# Nanobody against a Thermoprotei nucleotidyltransferase domain

Target, nucleotidyltransferase domain-containing protein from Thermoprotei: MRKVIGKVTLIIYGSYARGDFNLWSDVDVILISEYFTNIDFLKRYDIISKFIPENFEVKIWTLQEAKRNLSKPWWKEALRNRIVIVDDYGLFT

Starting binder, a nanobody: DVQLQASGGGSVQAGGSLRLSCVASQNLSDDYVLGWYRQVPGSQRERVALIRRGSTWYAGSVEGRFTISRDNAKNSIYLQMNNLKPEDSAVYYCRASGDRGYWGQGTQVTVSS

Here is the predicted structure of the unmutated complex.
């Protein structure tokens, strides 16, 4: 993935991050990269879809979208128990 | 909260067509990703088709046979399914995904050989 899009921040949230999951639960994921700047969401999905397991629910944000969304109360609560896999942008350190 | 109501499922012979409809309880902004998913009991849910601002995405297994469309005036999305195959049999769900995701109830599609 990094070889294709460069710097990334990748986090898991939702039921998987809380430990409240079962075999049929989706894994909620946010992928953040400046690579997606000025790219429509469905084209972003096309770019990374071969790296995404079927049970992953992925939000794909630019860095600017991430900064805006992370300030929203809904996302602050949703990400309370997040798991940070990679944080090249230092958004969670 | 947004409520989604899916309809249009049924039984058809292989090679046939069906059109699924999904009506939202309120107008959704153009930033929502709308779509259709399907699930066979005992299997993971599969993404079938997505639409946002006129751009579309299709799973490889349905590309060329299925068409997703949106009618903003009716707060609706549709899935036109042509040349149906037995492996298309599943419960089909619509979804609206913004910051939060909303699911419709399923509608059964059954394709006989």
């Amino acid at each position: 993935m990094r070889k294709v899009i460069g710097k990334v921040t990748l986090i898991i949230y939702g039921s998987y991050a809380r430990g409240d999951f079962n075999l049929w639960s989706d894994v909620d994921v946010i992928l953040i990269s400046e690579y997606f700047t000025n790219i429509d969401f469905l084209k972003r999905y096309d770019i990374i879809s071969k790296f995404i397991p079927e049970n992953f629910e992925v939000k794909i944000w630019t860095l600017q979208e991430a900064k805006r969304n992370l300030s929203k109360p809904w996302w602050k609560e949703a990400l309370r128990n997040r798991i940070v896999i990679v944080d090249d942008y230092g958004l969670f350190t | 909260d947004v409520q989604l109501q899916a309809s249009g499922g049924g039984s058809v012979q292989a090679g046939g067509s069906l059109r699924l409809s999904c009506v939202a309880s309120q107008n959704l902004s153009d930033d929502y990703v709308l779509g259709w998913y399907r699930q066979v009991p005992g299997s993971q849910r599969e993404r079938v088709a997505l639409i946002r601002r006129g751009s579309t995405w299709y799973a490889g297994s349905v590309e060329g046979r299925f068409t997703i469309s949106r009618d903003n005036a009716k707060n609706s999305i549709y899935l036109q399914m042509n040349n149906l195959k037995p492996e298309d049999s599943a419960v089909y769900y619509c979804r609206a995904s913004g910051d939060r995701g909303y699911w419709g109830q399923g509608t059964q599609v059954t394709v006989s050989s």

Every structure and outcome here is computed: the changes in binding are predictions, and none has been measured. Binder residues are numbered sequentially along the chain shown, not by an antibody scheme.

The site on the target has three parts. A helix offers Phe41, Leu42, Tyr45 and Asp46, which is mostly greasy surface with an acid at one end. A strand offers Glu57 and Lys59, one of each charge. Beyond them lie Lys72 and the aromatic pair Trp74 and Trp75. In the starting model, binder residues Val33, Leu50, Arg52, Ser55 and Trp57 cover the helix, Arg95 pairs with Glu57, and Asp99 and Arg100 reach the tryptophans. At the edge, framework residue Arg45 forms a salt bridge with target Asp26.

## Step 1: V33T and G98S

V33T in CDR1 and G98S in CDR3 are made together, and the predicted effect is positive. Thr33 still rests against the target's Phe41, as Val33 did, and residue 98 still hydrogen-bonds to Lys59 through its backbone. These contacts are the same before and after, so they do not explain the gain or show which change matters. Both carry forward into the template.

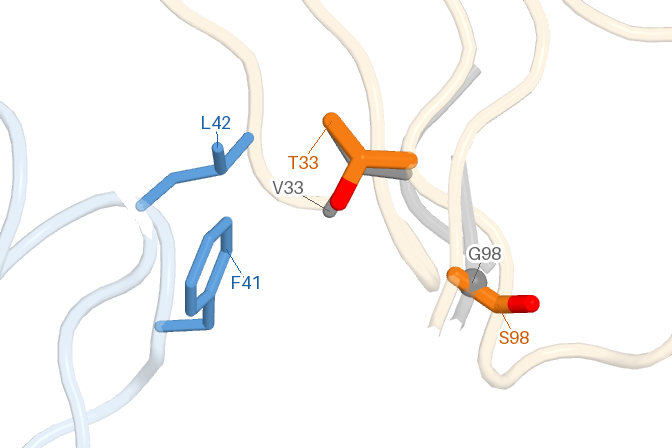
V33T and G98S, with the old side chains in gray, the new ones in orange, and target residues Phe41 and Leu42 in blue. These views use one predicted model apiece and draw its polar contacts as dashes; some don't hold up in repeat predictions, and the text doesn't count them.

## Step 2: S55I and R95Q

S55I in CDR2 and R95Q in CDR3 are together predicted to be very harmful, and the template stays as it was. In it, Ser55 hydrogen-bonds to the target's Asp40 and touches Leu42, while Arg95 forms a salt bridge with Glu57. The variant has no reliable modelled placement, so its new contacts are unknown. One likely factor is that isoleucine has no polar group to offer Asp40.

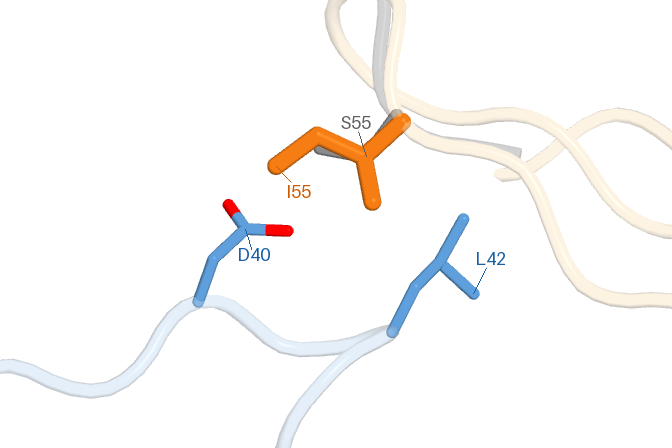
S55I, shown with target residues Asp40 and Leu42.

## Step 3: S55A and S97L

The pair S55A and S97L is expected to reduce affinity, clearly though not drastically, and is not kept. Ser55 loses its hydrogen bond to Asp40, and Ala55 only grazes Leu42. In CDR3, Ser97 had a hydrogen bond to the target's Lys59, whereas Leu97 makes just light contact with Lys59 and Glu57. Both changes remove a hydroxyl group, which probably explains the lost bonds.

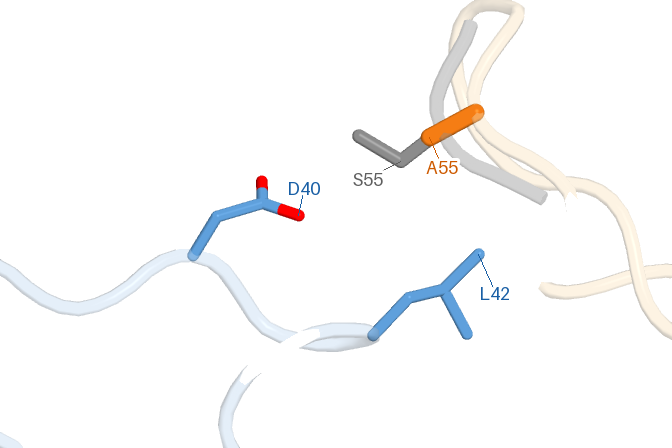
S55A, shown with target residues Asp40 and Leu42.

## Step 4: L50S and D99A

L50S in CDR2 and D99A in CDR3 are tried together; the predicted effect is strongly negative, and the template stands. Leu50 sits against the target's Leu42 and Tyr45. Asp99 does more: it forms a salt bridge with Lys72, a hydrogen bond and close contact with Trp75, contact with Trp74, and a backbone hydrogen bond to Lys59. The variant cannot be placed reliably. Alanine has no charge to pair with Lys72, a plausible part of the loss.

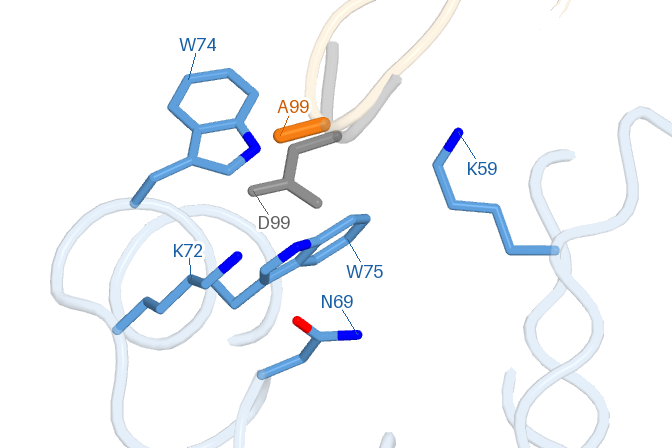
D99A laid onto the earlier design's pose, with target residues Lys59, Asn69, Lys72, Trp74 and Trp75.

## Step 5: S55T and R95P

With S55T and R95P, a large drop in affinity is expected, and neither change is kept. Threonine retains the hydroxyl that serine uses toward Asp40, so that chemistry alone does not account for the result. Proline, though, cannot replace the charge that Arg95 presents to the target's Glu57, which may matter more. No trustworthy pose is available to check this.

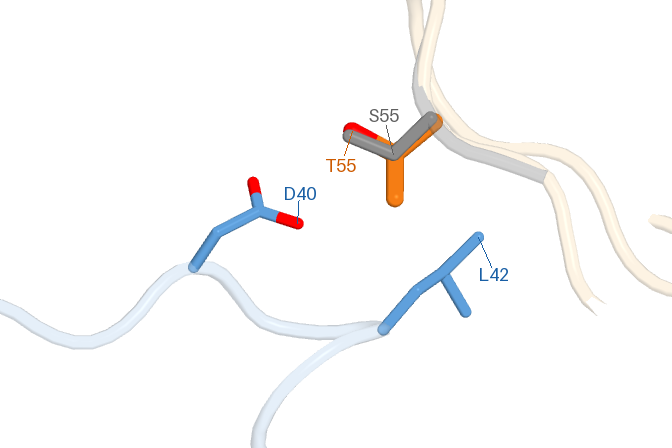
S55T laid onto the earlier design's pose, with target residues Asp40 and Leu42.

## Step 6: S55R and R95P

S55R, again alongside R95P, is predicted to be very harmful, so the template is unchanged. An arginine at 55 would bring positive charge near the target's Asp40, which looks favorable on paper. The model offers no dependable placement, however, and R95P again removes the partner of Glu57. The two effects cannot be separated.

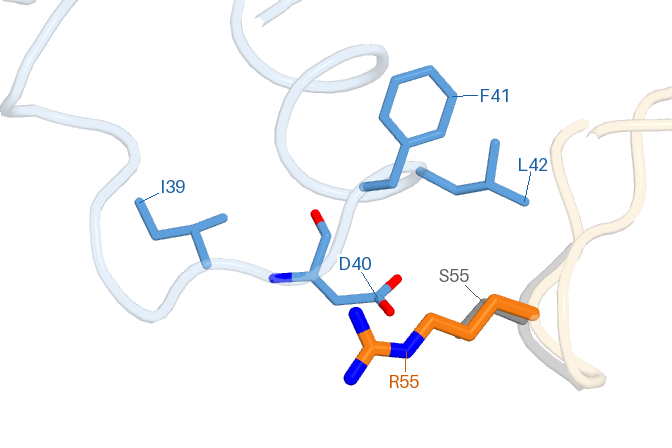
S55R laid onto the earlier design's pose, with target residues Ile39, Asp40, Phe41 and Leu42.

## Step 7: W57R and R95H

W57R in CDR2 and R95H in CDR3 are together expected to enhance affinity by a large margin, and both enter the template. Trp57 lay against the target's Tyr45 and Asp46; Arg57 instead forms a salt bridge with Asp46 and lies along Leu42 and Lys43. At 95, a hydrogen bond from histidine to Glu57 replaces arginine's salt bridge. Nearby, Arg47 gains contact with Glu54 but loses its hydrogen bonds to Tyr45 and the backbone of Phe56, Trp103 gains a hydrogen bond to Asp26, and Thr33 loosens from Phe41. The new opposite-charge pair at Asp46 is a likely contributor, though the changes are not tested apart.

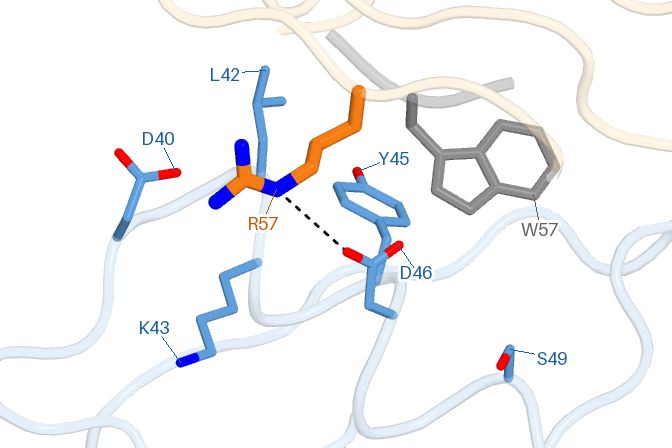
W57R, shown with target residues Asp40, Leu42, Lys43, Tyr45, Asp46 and Ser49.

## Step 8: S55W and R57E

The combination of S55W and R57E is predicted to be very harmful, and the template stays. Ser55 now has only slight contact with the target's Asp40 and Leu42, while Arg57 holds Asp46. Glutamate at 57 would set negative charge against negative charge, a probable source of trouble. The variant has no reliable pose, and the bulky Trp55 may contribute too.

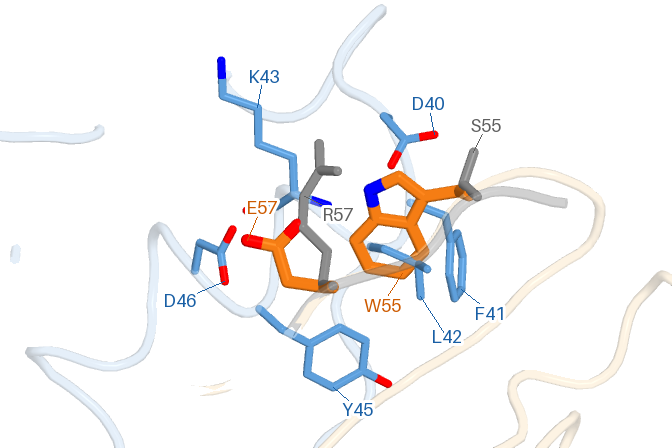
S55W and R57E laid onto the earlier design's pose, with target residues Asp40, Phe41, Leu42, Lys43, Tyr45 and Asp46.

## Step 9: T33S and R57L

For T33S and R57L the predicted effect is strongly negative, so Thr33 and Arg57 remain. This variant does have a modelled interface. Leu57 still touches the target's Asp46 but loses the salt bridge and the contacts with Leu42 and Lys43. Ser33 keeps light contact with Phe41 and Leu42 but not Tyr45. A backbone hydrogen bond from Ser98 to Lys59 appears, without rescuing the prediction. Uncharged leucine cannot pair with Asp46, the likeliest reason visible here.

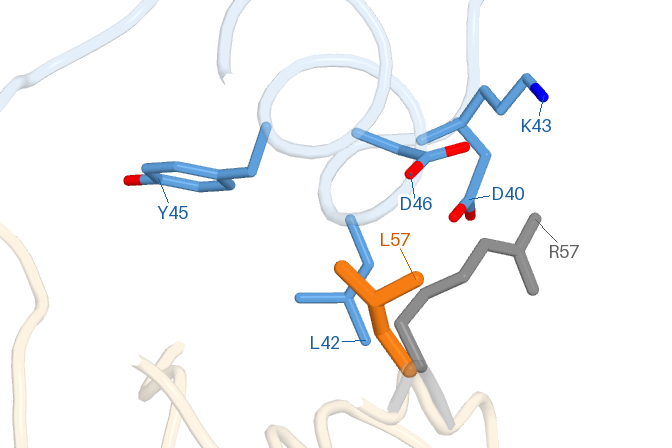
R57L, shown with target residues Asp40, Leu42, Lys43, Tyr45 and Asp46.

## Step 10: H95N and R100V

H95N and R100V, both in CDR3, are expected to reduce affinity greatly, and the template is retained. His95 hydrogen-bonds to the target's Glu57, and Arg100 lies against Trp74. Asparagine can also hydrogen-bond, but valine is much shorter than arginine and may cover less of the tryptophan. Without a dependable pose, that remains a guess.

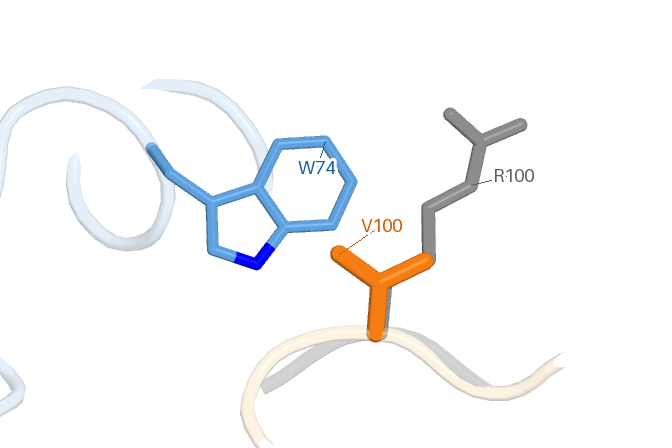
R100V laid onto the earlier design's pose, with target residue Trp74.

## Step 11: D99Q and R100W

D99Q with R100W is predicted to be very harmful; neither is carried forward. Gln99 stays against the target's Trp74 and Trp75 and gains a backbone hydrogen bond to Tyr13, but Asp99's links to Lys59, Lys72 and the hydrogen bond to Trp75 are gone. Trp100 leaves Trp74 for Tyr13, Gly14 and Asp28. Framework contacts from Gln44 to Asn55 and from Arg47's backbone to Glu54 also disappear. Neutral glutamine cannot replace the salt bridge to Lys72, which probably costs binding in the model.

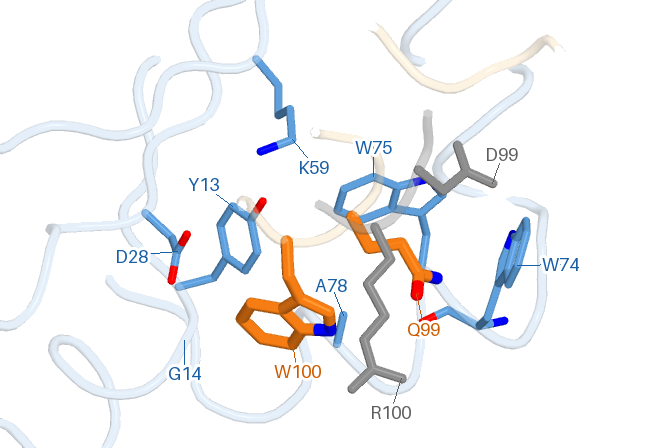
D99Q and R100W, shown with target residues Tyr13, Gly14, Asp28, Lys59, Trp74, Trp75 and Ala78.

## Step 12: T33I and D99R

Joining T33I to D99R gives a strongly negative predicted effect, and the template holds. Ile33 actually makes firmer contact with the target's Leu42 and Tyr45 than Thr33 did. Arg99 keeps to Trp74 and Trp75 but loses the bonds to Lys59, Lys72 and Trp75, and the framework contacts with Glu54 and Asn55 vanish. Arginine has the same charge as Lys72, so repulsion is a reasonable inference.

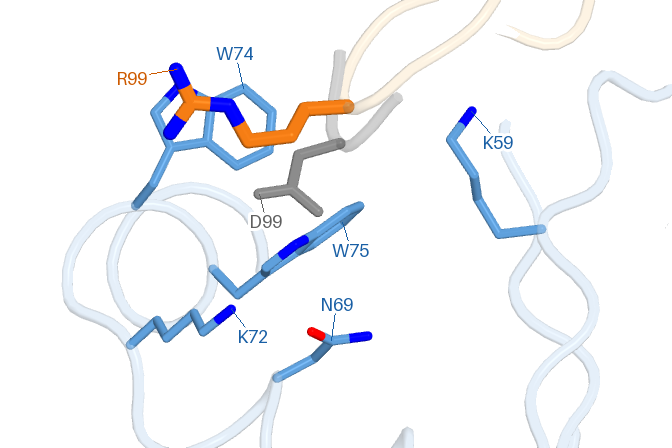
D99R, shown with target residues Lys59, Asn69, Lys72, Trp74 and Trp75.

## Step 13: I51W and D99W

I51W in CDR2 and D99W in CDR3 are together predicted to be very harmful, and are dropped. Ile51 makes only marginal contact with the target's Leu42, so less is visibly at stake there. Tryptophan at 99 might suit the aromatic pair, but it lacks the charge that Asp99 offers Lys72. The pose is unreliable, so the new contacts stay unknown.

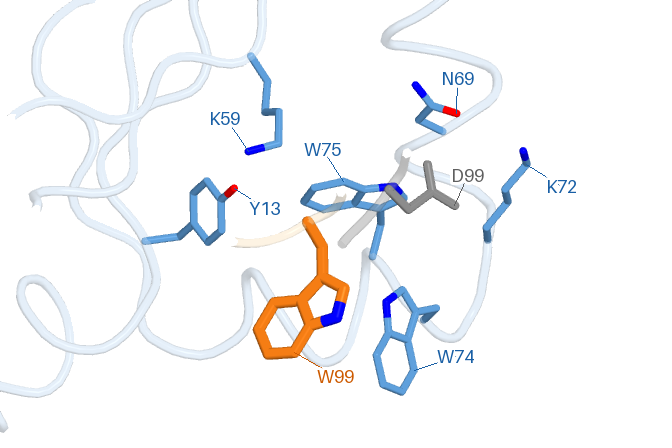
D99W, shown with target residues Tyr13, Lys59, Asn69, Lys72, Trp74 and Trp75.

## Step 14: L50V and R57K

L50V and R57K are expected to reduce affinity sharply, and the template is kept. Both are conservative: valine is still greasy beside the target's Leu42 and Tyr45, and lysine still carries positive charge toward Asp46. Contacts do not explain so large a loss, and there is no reliable pose to consult.

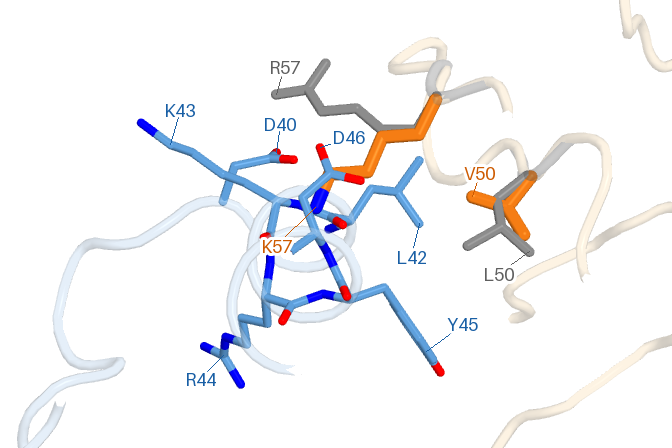
L50V and R57K laid onto the earlier design's pose, with target residues Asp40, Leu42, Lys43, Arg44, Tyr45 and Asp46.

## Step 15: L50E and G101L

The predicted effect of L50E with G101L is strongly negative, leaving the template as it was. Leu50 rests on the target's Leu42 and Tyr45, where a charged glutamate is probably a poor match for greasy surface. Gly101, in CDR3, only brushes Glu57 and Lys59, and the contribution of Leu101 is unclear because the variant lacks a dependable pose.

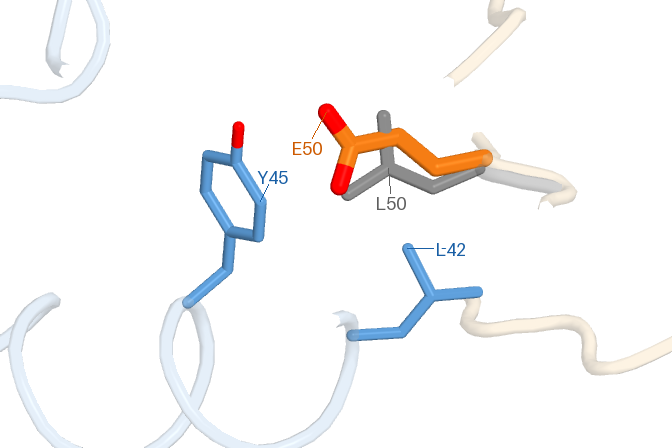
L50E laid onto the earlier design's pose, with target residues Leu42 and Tyr45.

## Step 16: T33V and G101N

T33V and G101N are together predicted to be helpful, a clear gain, and both join the template. Val33, the residue the starting design had here, sits firmly against the target's Phe41, Leu42 and Tyr45, where Thr33 made only faint contact. Asn101 touches Glu57 and hydrogen-bonds to Lys59, and His95 now also rests on Glu57. Trp103 gives up its hydrogen bond to Asp26. A greasier side chain at 33 and a polar one at 101 plausibly suit their neighbors.

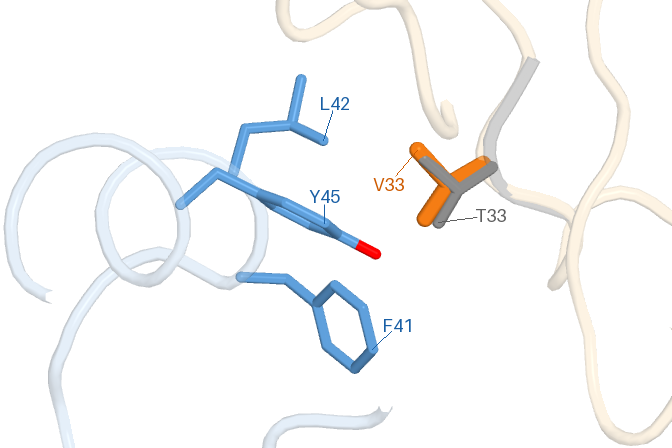
T33V, shown with target residues Phe41, Leu42 and Tyr45.

## Step 17: V33I and D99T

V33I and D99T are predicted to be very harmful as a pair, and the template does not change. Ile33 keeps Phe41 but loses the target's Leu42 and Tyr45. Thr99 touches Trp74, Trp75 and Ala78, yet has none of Asp99's bonds to Lys59, Lys72 or Trp75. Asn101 gains a hydrogen bond to Asp28, while Gln44, Arg45 and Arg47 each lose a framework contact. Threonine has no charge for Lys72, one probable cause.

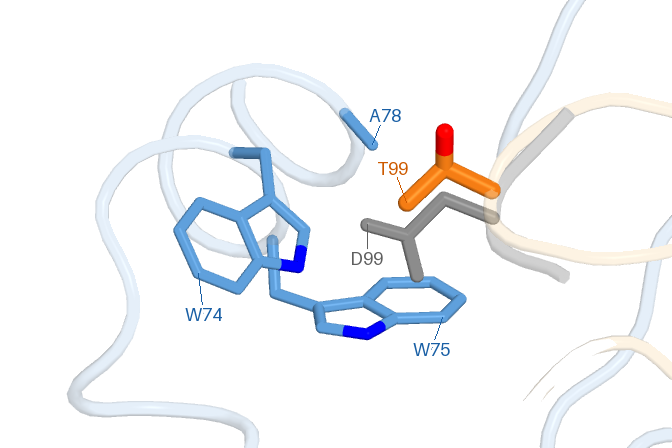
D99T, with the old binder laid onto the new pose and target residues Trp74, Trp75 and Ala78.

## Step 18: R52M and D99F

R52M in CDR2 and D99F in CDR3 are expected to reduce affinity by a large margin, so neither is kept. Met52 covers the target's Phe41 and Leu42 just as Arg52 did. Phe99 stays with Trp74 and Trp75 but loses the bonds to Lys59, Lys72 and Trp75. Val33 and Arg47 also lose contact with Tyr45, and Arg45 loses its hydrogen bond to the backbone of Asn55. The missing charge at 99 is the likelier problem, though the pair is not separated.

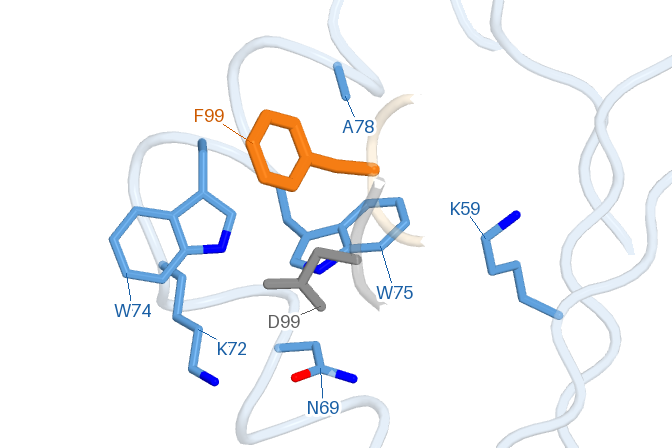
D99F, shown with target residues Lys59, Asn69, Lys72, Trp74, Trp75 and Ala78.

## The overall best

The best design is the template from Step 16, predicted to bind far better than the start. It differs from the start by W57R, R95H, G98S and G101N; position 33 is valine again.

Final binder: DVQLQASGGGSVQAGGSLRLSCVASQNLSDDYVLGWYRQVPGSQRERVALIRRGSTRYAGSVEGRFTISRDNAKNSIYLQMNNLKPEDSAVYYCHASSDRNYWGQGTQVTVSS

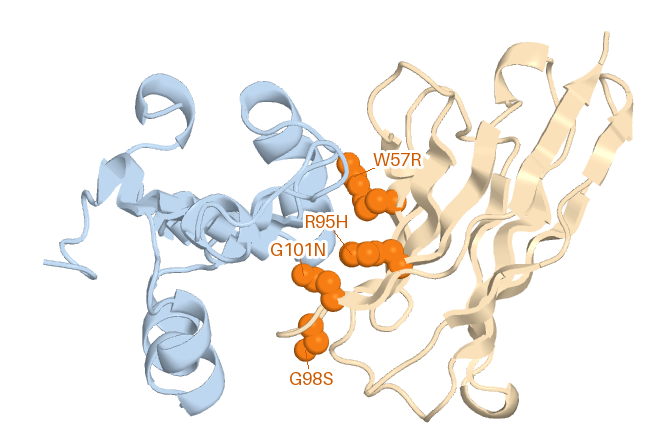
The whole final complex, with the target in pale blue, the binder in pale orange, and side chains that differ from the start as orange spheres.

## What this target wants from a binder

Most changes here come in pairs, so these lessons are what the predictions favor, not isolated effects.

Position 99 gives the most consistent message. The predictions favor aspartate, which joins Lys72, Lys59 and the two tryptophans. Alanine, glutamine, arginine, tryptophan, threonine and phenylalanine all come out much worse, each beside another change. Several keep the tryptophan contact, so aromatic or greasy contact alone does not seem to be enough.

Position 57 favors arginine, facing Asp46. Glutamate and leucine fit a simple charge argument; lysine does not, so positive charge may not be sufficient, although L50V accompanied it.

Against the helix, leucine at 50 and valine at 33 suit the greasy surface of Leu42 and Tyr45, with Phe41 also beside 33. Serine, valine and glutamate at 50 all belong to losing pairs. At 33, threonine is tolerated, while serine and isoleucine appear only in losing pairs.

Facing Glu57 and Lys59, the predictions favor polar side chains: histidine at 95, serine at 97 and asparagine at 101. Proline at 95 and leucine at 97 or 101 are best avoided, as are glutamine and asparagine at 95, with the doubt that each had a partner. Arginine at 100 is worth keeping beside Trp74, since valine and tryptophan there both accompany large losses. Serine at 55 is also the cautious choice: all five replacements fare worse, though its own contacts are slight in the later models and no single chemistry explains them all.